User: The target is a SnoaL-like domain-containing protein from Actinomycetes, possibly just one domain of it.

Target sequence: MTAPARTDAPLGTAGPARPASWQVQAEVQDFYARQMRLLDEGRAEEWAETFTEDGVFAQNVKPEPWRGRAEIAARMRVGLDRLAARPVTRRHWLGMLIVDEGEEPGTWRCRFYALVFEVPDGGDPRPHLSAPGEDLLVRGEDGRLRIRHRLVEHDGAV

Starting nanobody sequence: QVQLQESGGGLVQPGGSLRLSCTASESISSLFSMGWYRQISGKERELVARILMGSGETDYSDSVKGRFTITRDNTKNTVYLQMNSLKRGDTAVYYCNAEKEGVFIFYEIWGQGTQVTVSS

Here is the predicted structure of the unmutated complex.
Amino acid sequence: MTAPARTDAPLGTAGPARPASWQVQAEVQDFYARQMRLLDEGRAEEWAETFTEDGVFAQNVKPEPWRGRAEIAARMRVGLDRLAARPVTRRHWLGMLIVDEGEEPGTWRCRFYALVFEVPDGGDPRPHLSAPGEDLLVRGEDGRLRIRHRLVEHDGAV
Amino acid sequence: QVQLQESGGGLVQPGGSLRLSCTASESISSLFSMGWYRQISGKERELVARILMGSGETDYSDSVKGRFTITRDNTKNTVYLQMNSLKRGDTAVYYCNAEKEGVFIFYEIWGQGTQVTVSS
């Protein structure tokens, strides 16, 4: 049996889902829009600030997540610098959001589809990548949303 | 999920040659990079050679430049490491590695490793 390393890694959910208020849903949409602009503009360190200090970035195809804002920033910087050498522009879109209240006050679970378009120099935008993901969002003492845990669920993981 | 299978390791005398192969379970043209790392006993895993799939650009550690050559065959979904003029210090477990582009960042895929032993 080639049972996949399909992550059933929980984001800590129990009990019935409770949709977030419409205000929180709009806030989350704005948060992701701003986060994706940071990523597309190569602003790795500012992008990492959208995670909590102890934030976790996990991928279902990897046994070891990135832990902590500093590691997330350093790893993203390396990746974005390598991508910048390519003669293409990437444009990220997070959509189809399902935002539910988390187990603790001031936390939310958000499921999304990520879409990446690629724009070659001198060419037209085209679809490049897609994957579902799930975030645990928290509101910090400064009133801002941040990601405490992100899981990306790449297709084909078994 | 991409899987990597190495072959070609073994025992060789100093000055000899070996060719390692790494076959991917899907098209290697869809990967960002493929390459080889090695782990010498008691040390951390280190880069040996890498090829970027888009540009064909290669990168070698200083200790293997001029002796090792990385090549690819897209039709066989395979990357090769030709190892010439082998030295005792090349004894290690050699791991195939690939990087695949994810929606936010790259992620890495590793093979199981193959032993290369250089001994007289």

What is the site like?

Advisor: It combines hydrophobic helix and strand residues, including Met36, Leu39 and Phe57, with basic ones such as Lys62, Arg82, Arg86 and Arg90. The nanobody meets it mainly through CDR3. Numbering is sequential along each chain and follows no antibody scheme. All structures and binding effects here are computed, with no experimental measurement behind them. Each candidate is compared with the parent, the best design up to that point.

User: What does the replacement F106I do in CDR3?

Advisor: The candidate is predicted to bind more tightly and becomes the parent. Ile106 lies against target Gly79, Arg82 and Leu83, just as phenylalanine does. A smaller, branched side chain may fit this helical surface better, though the unchanged partners cannot confirm that.

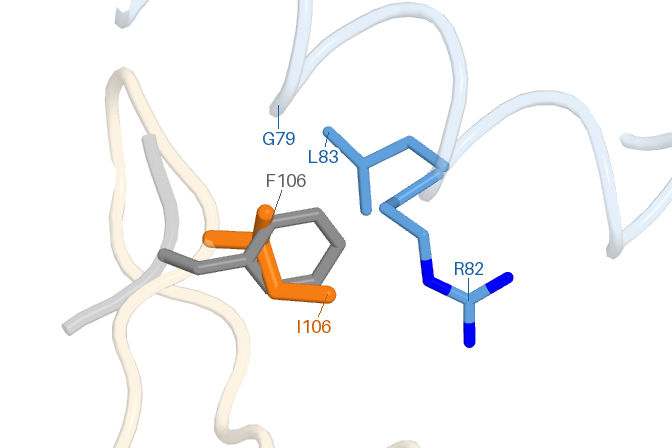
F106I beside target Gly79, Arg82 and Leu83, with the old side chain gray, the new one orange and target residues blue. The close-ups each come from a single predicted structure, whose polar contacts are dashed; only those that persist from model to model count as bonds in the text.

User: What about E101G, also in CDR3?

Advisor: Predicted affinity decreases sharply. The binder's Glu101 forms salt bridges with target Arg86 and Arg90, hydrogen-bonds to His128 and touches Leu83 and Leu129. Glycine only grazes Leu129. Losing the carboxylate that pairs with those arginines is the likely cost, and glycine may also loosen the loop.

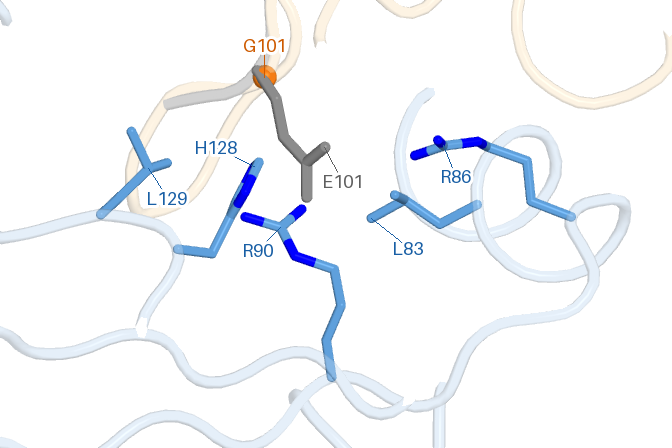
E101G with target Leu83, Arg86, Arg90, His128 and Leu129.

User: How does F32T fare in CDR1?

Advisor: It comes out behind in the prediction. The binder's Phe32 rests against target Arg82, Leu83 and Arg86, whereas threonine just brushes Arg86. Arginine side chains offer broad surfaces for a ring to cover, and threonine is probably too short for that.

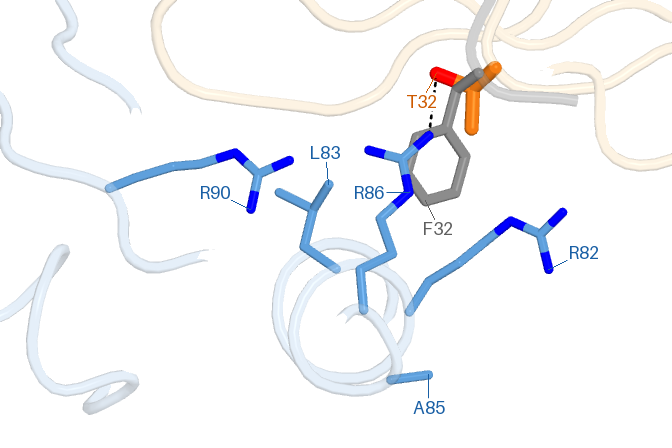
F32T near target Arg82, Leu83 and Arg86.

User: And E101P?

Advisor: The modelled interaction gets much weaker. Proline touches target His128 but loses glutamate's hydrogen bond there and the salt bridges to Arg86 and Arg90. Flexible glycine and rigid proline both fare badly, which points to the missing acidic side chain as the shared cause.

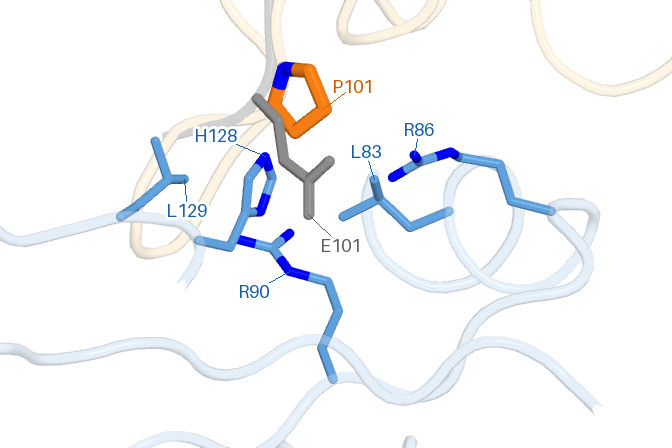
E101P with target Arg86, Arg90 and His128.

User: What happens with F104Y in CDR3?

Advisor: This candidate is predicted to bind more weakly. The binder's Phe104 sits in a largely hydrophobic pocket that includes target Met36, Phe57, His92, Leu94, Phe112 and Val152. Tyrosine hydrogen-bonds to target Arg150 and reaches Leu39, Trp47 and Met76, but leaves His92, Leu94 and Phe112. The hydroxyl seems to shift the ring, and the new bond may not repay the cost of burying a polar group.

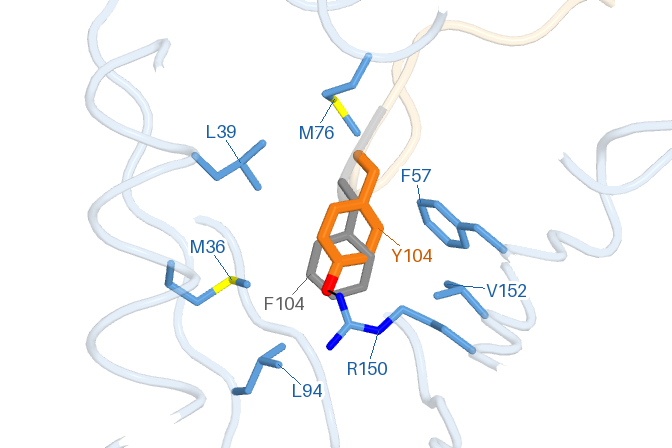
F104Y among target Met36, Leu39, Phe57, Met76, Leu94, Arg150 and Val152.

User: What does G102E do in the same loop?

Advisor: Predicted affinity stays about the same, so the parent is kept. The binder's Gly102 skims target Leu129 and His154. Glutamate settles against His154 but forms no salt bridge, so there appears to be room for it and little for its charge to gain.

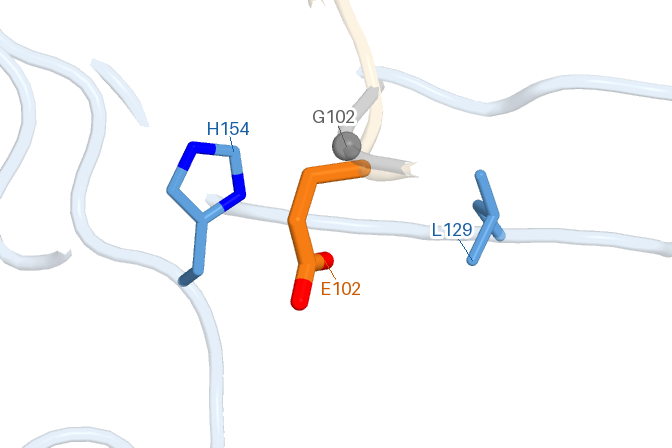
G102E near target Leu129 and His154.

User: And V103T, next door?

Advisor: Predicted affinity decreases. Threonine keeps valine's contacts with target Ala114, Val116, Leu129, Ser130 and Ala131, and its backbone hydrogen bond to His92, while adding one to His154. The shapes are similar, so the likely penalty is a hydroxyl on a mostly nonpolar surface. Binder Phe104 also loses contact with target Arg150, and binder Ile106 with Arg82.

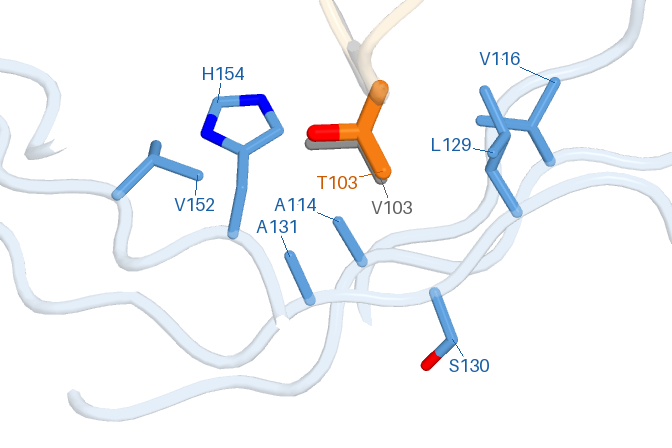
V103T against target Ala114, Val116, Leu129, Ser130, Ala131 and His154.

User: How does I105D compare, further along CDR3?

Advisor: The modelled interaction gets stronger, and this candidate becomes the parent, retaining Ile106. The binder's Ile105 touches target Gln59, Trp66 and Met76. Aspartate still meets Trp66 and Met76, but now hydrogen-bonds to Gln59 and forms a salt bridge with Lys62. Satisfying those polar neighbors, which isoleucine's side chain cannot do, plausibly explains the gain.

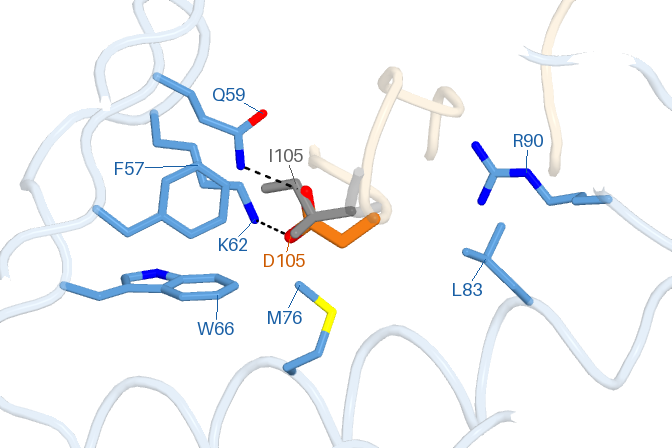
I105D with target Gln59, Lys62, Trp66 and Met76.

User: What about V103L and F104L together?

Advisor: The pair comes out far behind in the prediction. In the parent, Val103 lies along the target's strands and Phe104 fills the hydrophobic pocket. The candidate cannot be placed reliably on the target, so its contacts are unknown. Shape may matter as well as hydrophobicity here, but the loss cannot be assigned to either replacement alone.

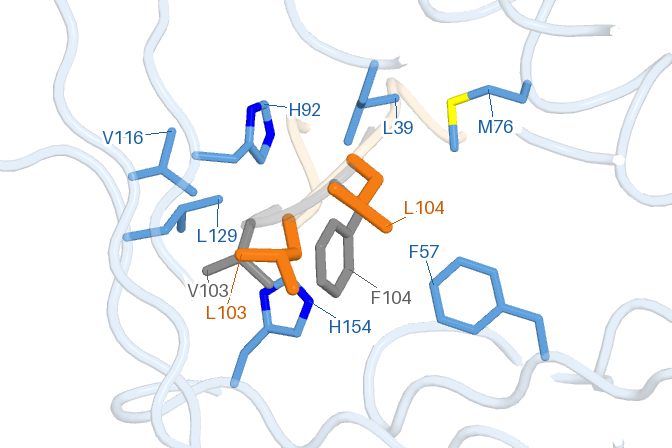
V103L and F104L with target Leu39, Phe57, His92, Val116 and Leu129.

User: And M53I in CDR2 combined with E108D in CDR3?

Advisor: This candidate is predicted to bind more tightly, and both replacements join Asp105 and Ile106 in the new parent. Neither position makes lasting contact with the target, before or after. Binder Leu52 does gain a contact with target Ala85, so an indirect effect on loop shape is possible. The contacts explain little more, and neither replacement can be credited separately.

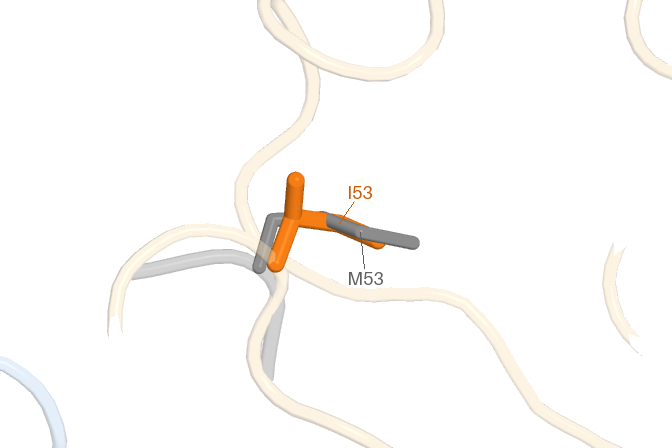
M53I, with no target residue near enough to be drawn.

User: What does Y107W do in CDR3?

Advisor: The modelled interaction gets weaker. Tryptophan keeps tyrosine's contacts with target Val61 and Lys62 and also reaches His154. However, backbone hydrogen bonds disappear between binder Gln1 and target Gly156, binder Val103 and target His154, and binder Ile106 and target Lys62. The larger ring may nudge the binder out of its fit.

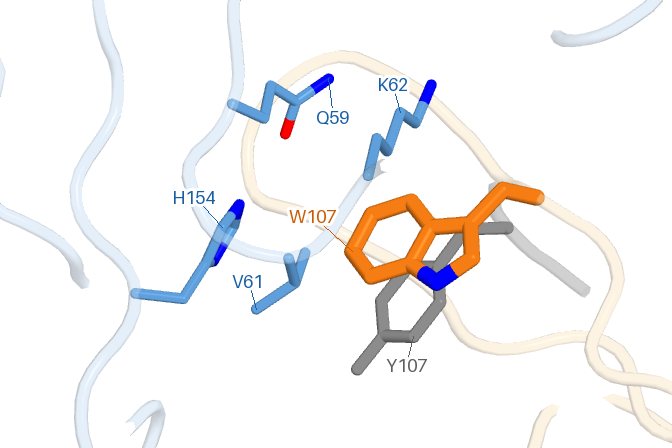
Y107W beside target Val61, Lys62 and His154.

User: How do S33Y in CDR1 and E99Y in CDR3 fare together?

Advisor: Predicted affinity decreases greatly. The binder's Glu99 forms a salt bridge with target Arg82, whereas Tyr99 merely leans on it. Binder position 33 trades a faint contact with target Arg82 for one with Ala85. Binder Phe32 also loses target Arg82, and binder Leu52 loses Ala85. The missing salt bridge is a plausible cause, but crowding by either tyrosine could contribute.

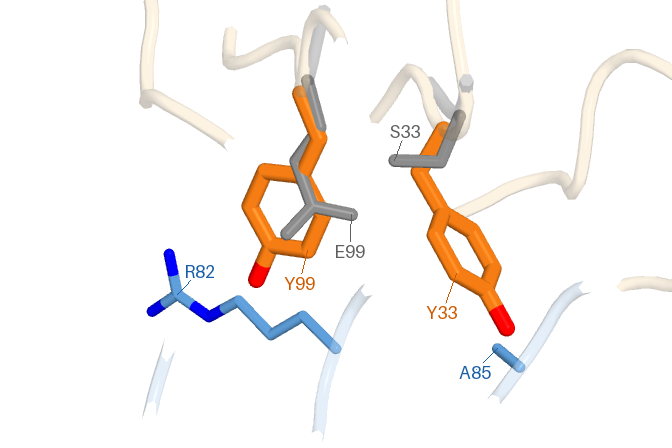
S33Y and E99Y near target Arg82 and Ala85.

User: What about E101P with I106F?

Advisor: The combination is predicted to bind much more weakly. Pro101 touches target Leu83 and His128, with a backbone hydrogen bond to the latter, but the salt bridges to Arg86 and Arg90 are gone. Phe106 keeps target Lys62, Arg82 and Leu83 while losing Gly79. Earlier comparisons disfavor each of these residues separately, and they suggest that the proline accounts for more of the loss.

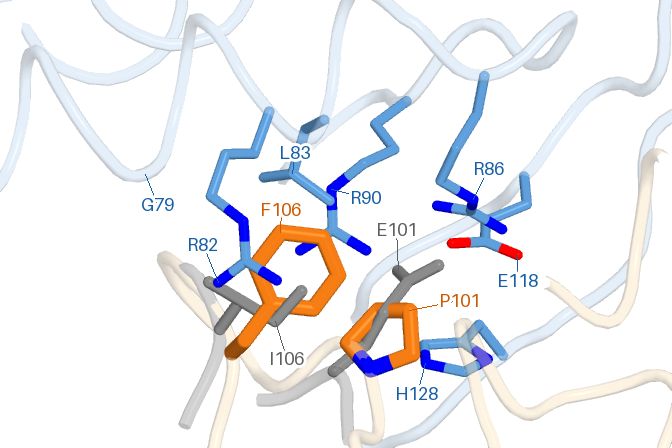
E101P and I106F with target Gly79, Arg82, Leu83, Arg86, Arg90 and His128.

User: And Y107L?

Advisor: It comes out behind in the prediction. Leucine touches target Val61 and Lys62 just as tyrosine does, so the contacts do not explain the difference. With tryptophan also behind, tyrosine's particular size and shape may suit this target loop.

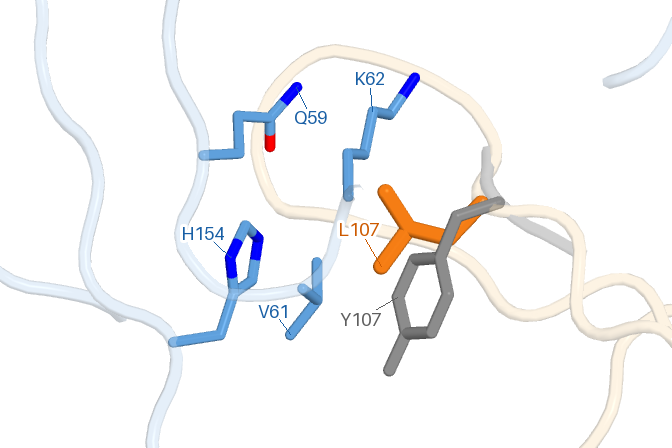
Y107L beside target Val61 and Lys62.

User: What happens with G102N?

Advisor: Predicted affinity decreases. Where glycine only skims target Leu129 and His154, asparagine touches Val61 and His154, hydrogen-bonds to Gln59 and makes a backbone hydrogen bond to Arg90. Binder Phe104 loses contact with target Arg150, but the cause of the decline is unclear. Glutamate is tolerated here, so a simple lack of room is unlikely.

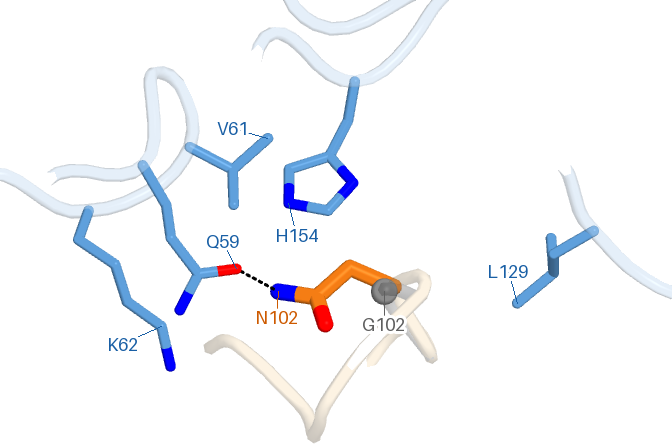
G102N with target Gln59, Val61, Leu129 and His154.

User: Which design is best overall?

Advisor: The one carrying M53I, I105D, F106I and E108D. It comes out far ahead of the starting nanobody in the prediction, and its interface is modelled with confidence.

Its sequence: QVQLQESGGGLVQPGGSLRLSCTASESISSLFSMGWYRQISGKERELVARILIGSGETDYSDSVKGRFTITRDNTKNTVYLQMNSLKRGDTAVYYCNAEKEGVFDIYDIWGQGTQVTVSS

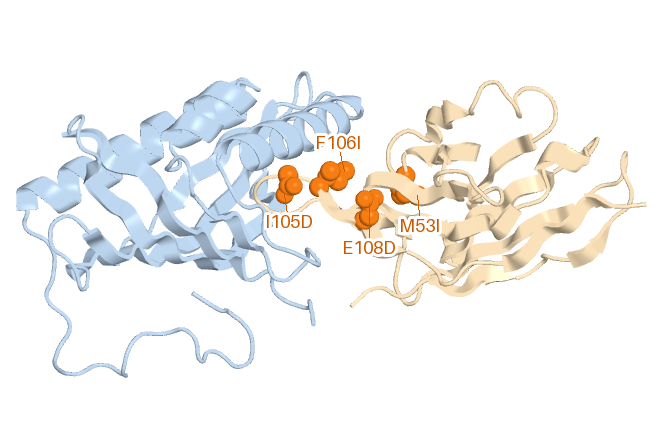
The whole final complex, with the target pale blue, the binder pale orange and side chains that differ from the start as orange spheres.

User: So what does this target want from a binder?

Advisor: The predictions favor a CDR3 with a hydrophobic center flanked by acidic side chains. Binder Phe104 fills the pocket around target Met36, Phe57 and Leu94, and binder Val103 covers the strands at Ala114 and Val116. Binder Glu101 pairs with target Arg86 and Arg90, and binder Asp105 with Lys62 and Gln59. Binder Glu99 pairs with target Arg82, though its contribution is not isolated.

Around these, the predictions favor isoleucine at binder position 106 and phenylalanine at 32 against the target's Arg82 and Leu83, and tyrosine at 107 against its Val61 and Lys62. Binder position 102 accepts glycine or glutamate, while Ile53 and Asp108 are supported only as a pair.

They disfavor removing the acid at binder position 101, adding a hydroxyl at 103 or 104, and putting threonine at 32, asparagine at 102, or tryptophan or leucine at 107. Leucines at both 103 and 104, or tyrosines at both 33 and 99, also fare poorly. An extra hydrogen bond alone does not reliably raise predicted affinity.